# Tuning an antibody against a PepSY domain

The target is a PepSY domain-containing protein from Geodermatophilus pulveris: MQVGRDHALRIAREDALTAYRDLDAYDVTCEMQGEGWKIDYTPKDQRARGGGPHYVISGDSGDIVSKRYEQ

The starting binder is an antibody Fv: VH: QVQLQQSGAELVKPGASVKLSCTPSGFTYPIYQVQWVKQRPEQGLEWIGRIYLGIGFIKYDPKFQGKATITADTSSNTAYLQLSSLTSEDTAVYYCASKLSSLTLSIAMHYWGQGTTVTVSS VL: DIEMTQSPSSLGVSVGEKVTMSCKSSQNLLLKFNGKNALAWYQQKPGQSPKLLIYWASTRYSGVPDRFTGTGSGTDFTLTISSVKAEDLAVYYCQQGRIVPKTFGAGTKLELK

A model of the two together, with the target as the first chain:
């Protein structure tokens, strides 16, 4: 069984909470690209400086295979 | 120095159950996942499964479903492996392992516990 | 499941000798989204837990000596020790990380002659 969209989003959120205090300040998108879930947190306030975290999580393994913070 | 501390050796009878623990030591932040690996004497390594501790998401190798139960206590950042209906085939060293934190991305296991020897004897 | 095959099962060598060992996967380990092979190598010395040597097929983990080199792609991978030291006595395991369940090769045991 591969890792589904909802589990990928939960994995990303748990990681993001180690570095970001208020995830409610962000909109979250999740799209399958190839074998990976691409997850992007984008500030709701367009005037915010910096951005949210970004992930690629393998749908086949559940590993975070790409991660970038924008604080 | 960071390490994963595992519970002590177990000598148990066939048919019994055992519960092993794995607790981080020396980490500056909580570990977010734990994987369990079985190694029989002079044999290779077998992946049992993985838990994402904060969300309780568990994946097992189908070979271990029904044999192994992985749980966690998020308040203590401790993972557990319970083995049921023990037979001689369960005699092995059991390792917990975790991935390096957010600083390095990887598909590998960076930290390994010292291993827990389980001996099932008649 | 992805099957991992290592050869040889054991190897006798002298200190200073160059050593190579093979790991083959039953499926391609190249990940499209990053162009990297989901393959790791571990060293396990007698009485010790495994230690990570190499991940992404060719990236040395922190603190791993330069004499350890991982190469290969797709389904064929090699671990090379350019000049063996006595402390390299161990069993070496490869591991695929492309899909769960994660799987290991049976190991190559390195022994001194």

The site spans a helix carrying H7, R10, I11 and E14, an acidic loop from D60 to D63, and a strand running through V65, S66 and K67. Antibody residues are marked VH or VL, and unmarked residues belong to the target. Numbering is sequential along each chain.

All structures and outcomes here are a model's predictions, unverified by experiment. Each mutant is built from and compared with the working design, the best one so far.

## 1. VH F57I/S102G/H110S

Is this mutant predicted to bind more strongly or more weakly than the start? Far more weakly. VH F57 lies against V3 and H7, whereas isoleucine trades V3 for R10. VH G102 gains a backbone hydrogen bond to K67, and VH 110 stays off the target. No single swap can be blamed.

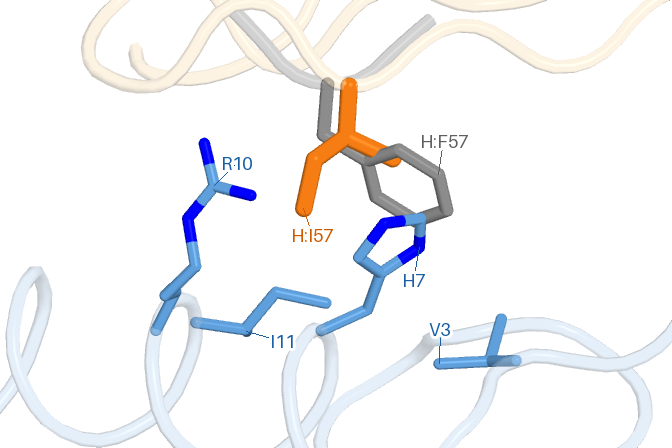
VH F57I beside V3, H7, R10 and I11, with the old side chain gray, the new one orange and target residues blue. The close-ups each come from a single predicted structure, whose polar contacts are dashed; the description keeps to bonds found in a majority of the models.

## 2. VH S101Y and VL I99V/V100L

Which way, if any, do these swaps move predicted binding? Upward, so all three carry forward. VL L100 keeps valine's contacts with D60 and S61 and also reaches Q2, through both packing and a backbone hydrogen bond. VL V99 still touches D60, which gains a salt bridge to VL R98. The backbone of VH Y101 bonds to K67. The wider footprint probably explains the gain.

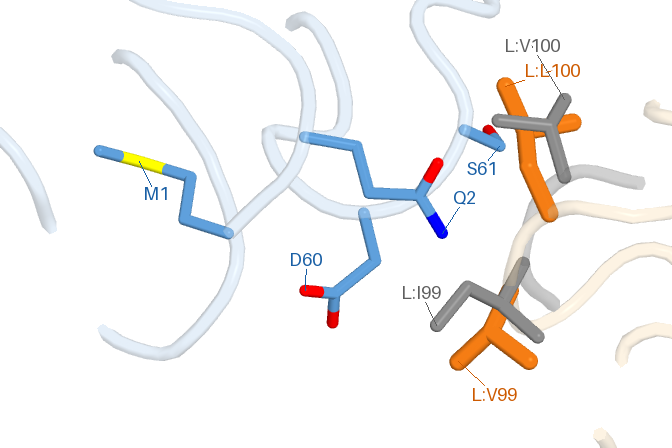
VL I99V/V100L with Q2, D60 and S61.

## 3. VH L103P/L105P and VL A38L

Do these swaps help or harm modelled binding? They help, and join the working design. VH P105 shifts its contacts from S66 and K67 to V65 and S66, while VH P103 grazes K67 and Y69. VL L38 makes no lasting contact, though VL L31 now meets V65. Proline restricts the backbone, so the pair may steady CDR-H3 against the strand.

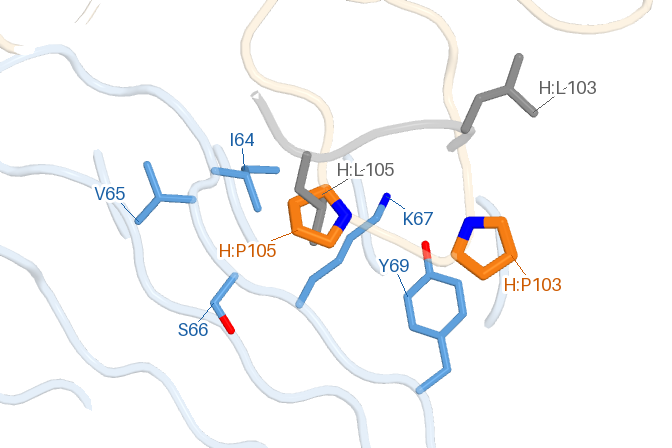
VH L103P/L105P with V65, S66, K67 and Y69.

## 4. VH F57H and VL L100N

Should we expect a stronger or weaker binder? A much weaker one, which the model cannot place reliably. VH F57 covers V3, H7 and I11 in the working design, and VL L100 rests on Q2 and S61. Making both more polar plausibly undermines that packing.

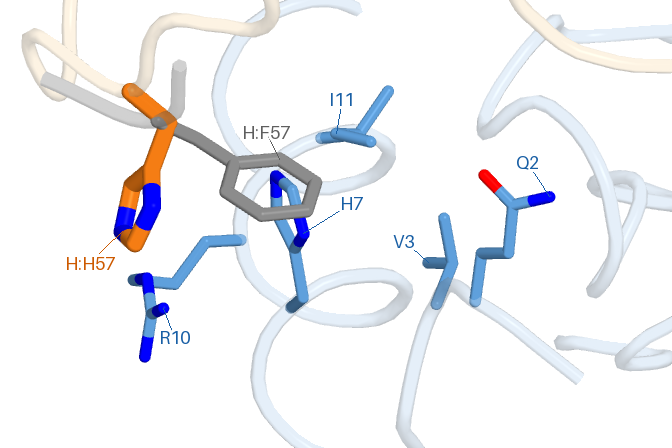
VH F57H with V3, H7 and I11.

## 5. VH F57S/I107M

Where does this pair send computed binding? Sharply downward. VH S57 hydrogen-bonds to H7 but no longer reaches V3 or I11. VH M107 gives up isoleucine's contact with V65 and only brushes D63, and the salt bridge from VH R50 to D63 disappears. The new hydrogen bond seems a poor trade for the lost hydrophobic cover.

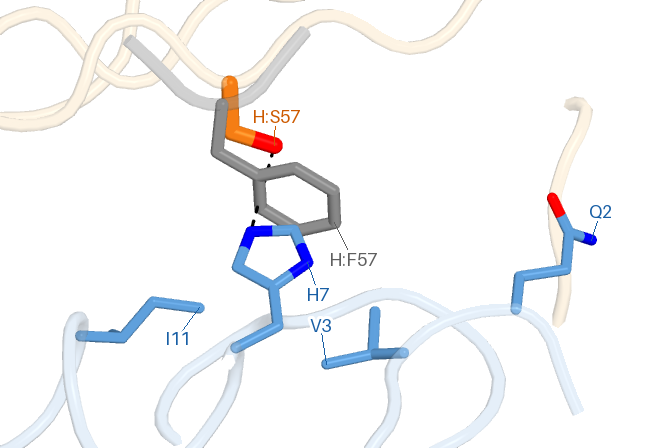
VH F57S with V3, H7 and I11.

## 6. VH I55R/P103V

Is this pair predicted to help or harm? It harms badly. VH I55 nestles among R10, I11 and E14, with its backbone bonded to R10. Arginine keeps only the packing against R10 and brings like charges together, a likely source of repulsion. VH 103 remains marginal as valine.

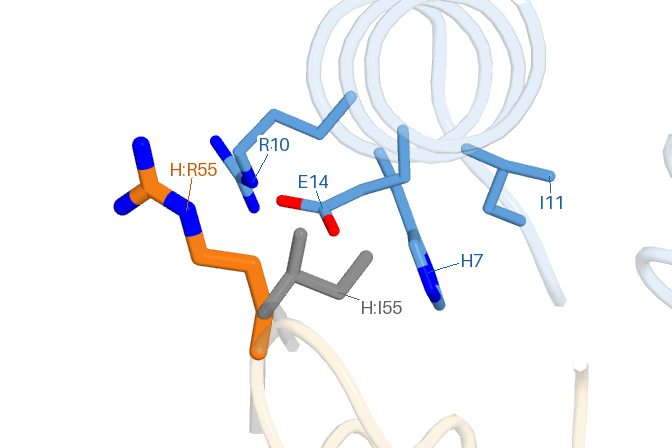
VH I55R with R10, I11 and E14.

## 7. VH I55H and VL L30K/L100H

Does this mutant come out stronger or weaker in the model? Far weaker, with no dependable binding position. Histidines replace aliphatic side chains that fit against the helix (VH I55) and against Q2 and S61 (VL L100). They are likelier culprits than the swap at VL L30, which only skims E35.

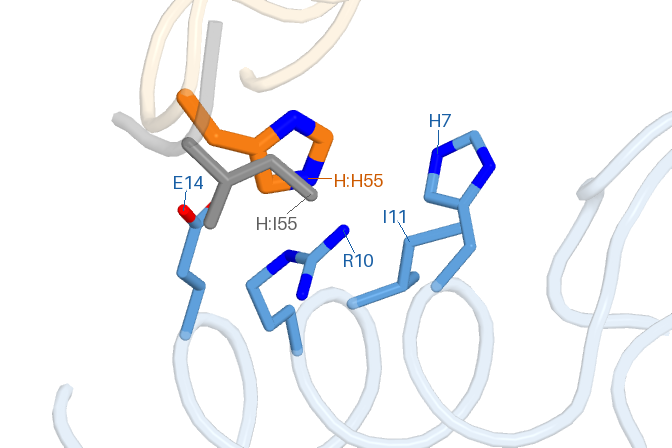
VH I55H with R10, I11 and E14.

## 8. VH Y52H and VL F33G/N34F

In what direction does predicted affinity go? Steeply down. VH H52 still touches I11 but lacks tyrosine's hydrogen bond to the G62 backbone. VL G33 abandons V56, V65 and S66, and VL F34 recovers only V56. Moving the ring along by one residue apparently does not replace it.

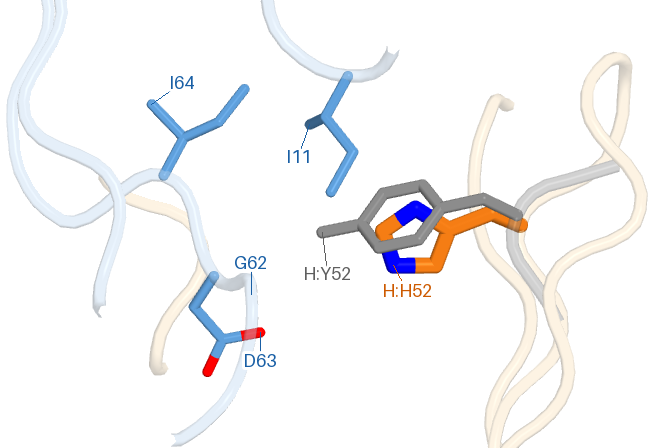
VH Y52H with I11, G62 and D63.

## 9. VH Y32L/F57I/T104D

Do these swaps help or harm expected binding? Neither, really, so the working design stays. VH L32 finds new contacts with D15 and T18, VH I57 exchanges V3 for R10, and VH D104 loses a faint touch on K67. Gains and losses may cancel, and in this company VH 57 can do without its ring.

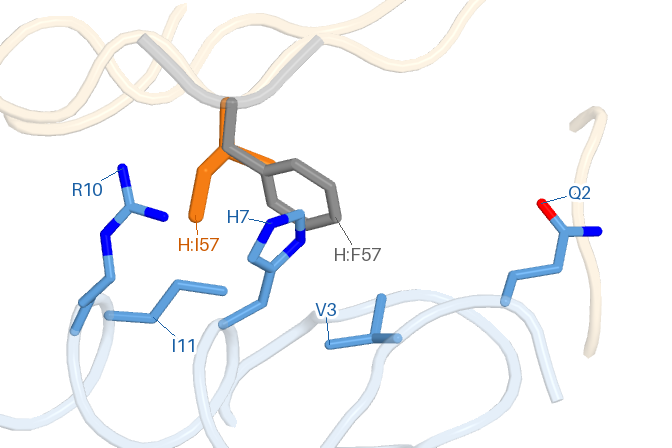
VH F57I with V3, H7, R10 and I11.

## 10. VL V99I/L100V/K102R

Is modelled binding stronger or weaker here? Much weaker. Two swaps restore starting residues. VL I99 still meets D60, but VL V100 loses leucine's packing against Q2 and its backbone bond to D60. VL R98 also loses its salt bridge to D60. VL R102 keeps the bridge to D63, so the reversals may be responsible, although arginine's bulk could contribute.

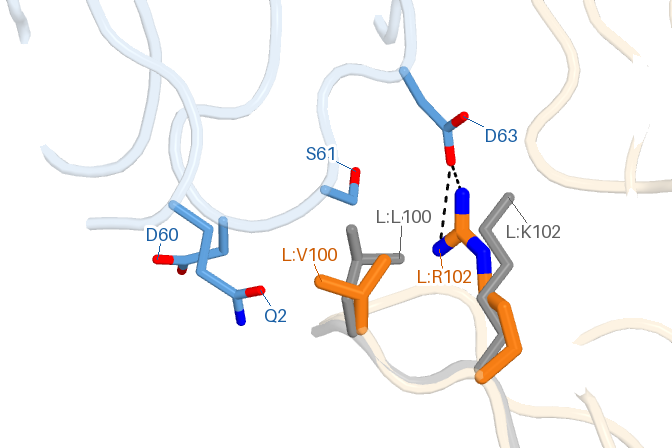
VL L100V/K102R with Q2, D60, S61 and D63.

## 11. VH Y52K/Y101F/I107R

Which way does computed binding shift? Far downward, and the complex becomes uncertain. In the working design, VH Y52 engages I11 and G62, VH Y101 touches T18, and VH I107 sits against V65. Placing charges where hydrophobic I11 and V65 make contact probably costs more than removing the hydroxyl at VH 101.

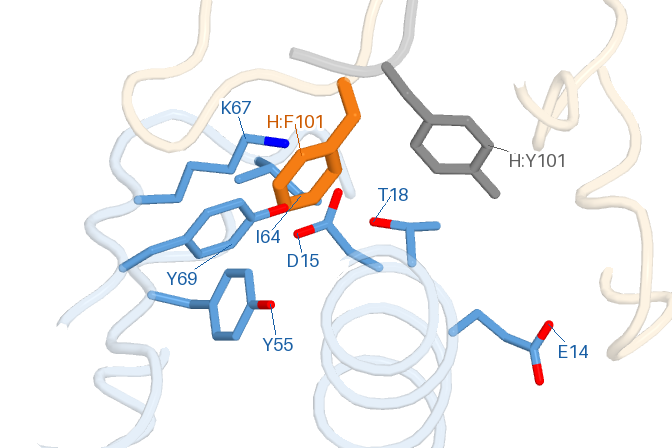
VH Y101F overlaid on the earlier design's pose, with D15, T18 and K67.

## 12. VH I55Q/I107R and VL W56M

Does the model see help or harm in this set? Severe harm, with no trustworthy placement on the target. VH I107 and VL W56 both normally lean on V65, while VH I55 holds the helix. The swaps likely disturb nonpolar packing in both regions at once.

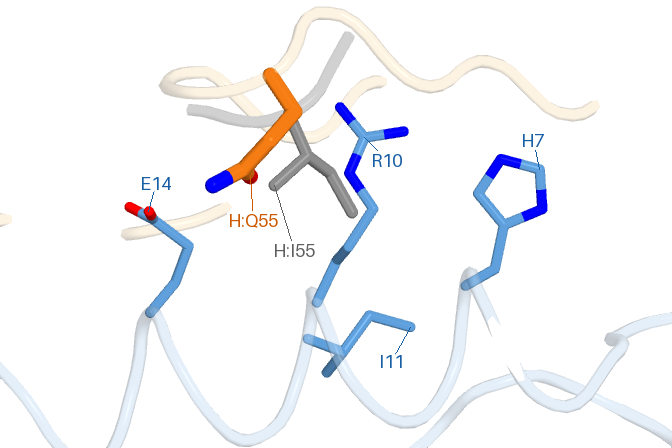
VH I55Q overlaid on the earlier design's pose, with R10, I11 and E14.

## 13. VH Q33Y/Y52D and VL F33H

Is this a stronger or weaker predicted binder? Far weaker, and its pose is too uncertain to read. VH Q33 hardly reaches D63, but the other swaps replace rings that cover I11 (VH Y52) and V56, V65 and S66 (VL F33). VH D52 might also be repelled by the acidic loop.

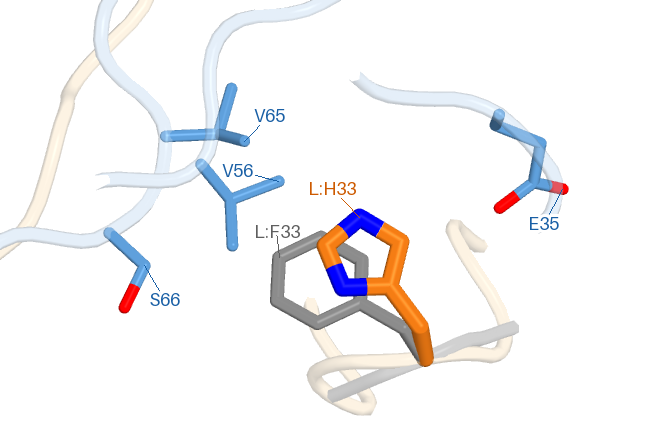
VL F33H overlaid on the earlier design's pose, with V56, V65 and S66.

## 14. VH Y32L/S102G

Where does this pair move expected affinity? Upward, and both swaps are kept. VH L32 reaches D15 where tyrosine had no stable contact, and nearby VH Y29 now engages T18 in place of VH Y101. VH G102 preserves the backbone bond to K67. Both swaps appear in earlier discarded mutants, a reminder that a group's result is no verdict on each member.

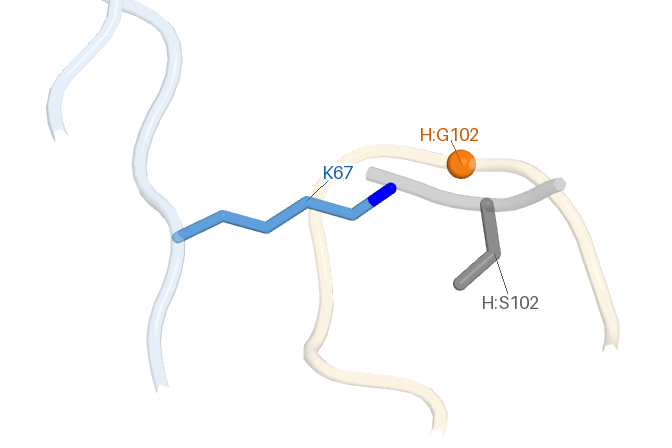
VH S102G with K67.

## 15. VH F57K and VL F33M/V99A

Do these swaps help or harm predicted binding? They harm it greatly. VH K57 keeps H7, loses V3 and I11, and puts a positive charge near R10, which probably repels it. VL M33 retains V56 but leaves V65 and S66 for the target's Q33 and G36. VL 99 remains at the fringe of D60.

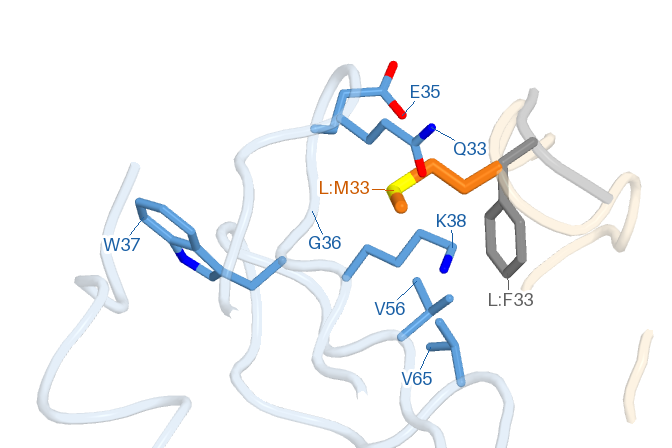
VL F33M with the target's Q33, G36, V56 and V65.

## 16. VH P103K/S106Y/I107A

Is computed binding stronger or weaker? Weaker. VH K103 loses proline's contact with Y69, and VH A107 seems too short to reach V65. The large VH Y106 only brushes I64 and V65, apparently too little to compensate.

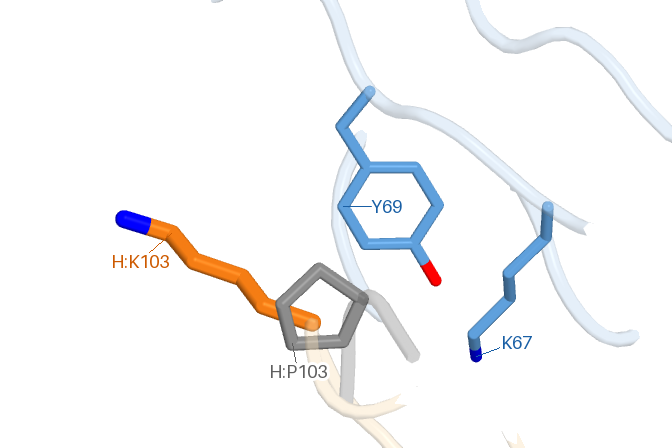
VH P103K with K67 and Y69.

## 17. VH Y29V and VL F33Y/L100T

In what direction does modelled binding move? Downward. VH V29 still touches T18 but loses the hydrogen bond to its backbone. VL Y33 gains a hydrogen bond to S66 while losing V65 and E35, and VL T100 gains one to Q2 while losing leucine's packing. The added polar contacts do not seem to repay those losses.

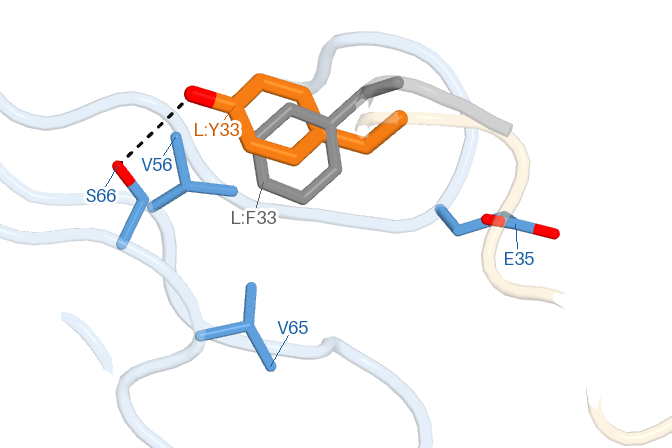
VL F33Y with E35, V56, V65 and S66.

## The final design

The best design is mutant 14, which carries VH Y32L/S101Y/S102G/L103P/L105P and VL A38L/I99V/V100L. It is predicted to bind far better than the start, with a confidently modelled interface.

Its sequence is: VH: QVQLQQSGAELVKPGASVKLSCTPSGFTYPILQVQWVKQRPEQGLEWIGRIYLGIGFIKYDPKFQGKATITADTSSNTAYLQLSSLTSEDTAVYYCASKLYGPTPSIAMHYWGQGTTVTVSS VL: DIEMTQSPSSLGVSVGEKVTMSCKSSQNLLLKFNGKNLLAWYQQKPGQSPKLLIYWASTRYSGVPDRFTGTGSGTDFTLTISSVKAEDLAVYYCQQGRVLPKTFGAGTKLELK

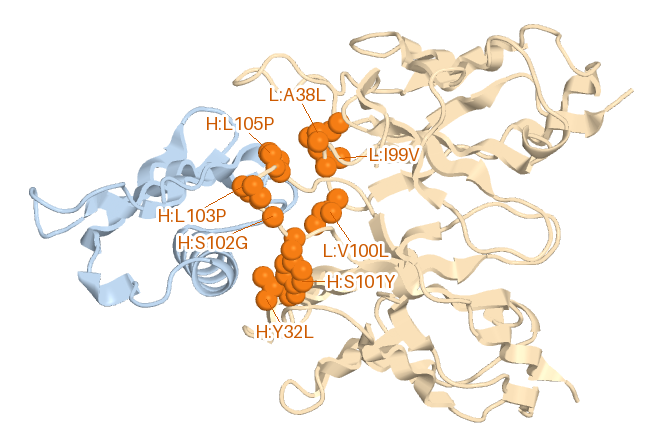
The final complex, with the target pale blue, the binder pale orange and side chains that differ from the start as orange spheres.

## What this target wants

Because the swaps come in groups, preferences at single positions are inferences. Along the helix, the predictions favor uncharged packing: leucine at VH 32, isoleucine at VH 55 and a hydrophobe at VH 57, where phenylalanine is the safest choice. Tyrosines at VH 29 and VH 52 add hydrogen bonds to the target's backbone.

Around V65, they favor a hydrophobic cluster of VH P105, VH I107, VL L31, VL F33 and VL W56, with VH P103 beside Y69. Positive charge is best placed opposite the acids, with VH R50, VH K99 and VL K102 at D63, and VL R98 at E35 and D60. Leucine at VL 100 spans Q2 and S61.

The predictions argue against positive charges near R10, small or charged residues facing V65, and giving up hydrophobic packing for an extra hydrogen bond.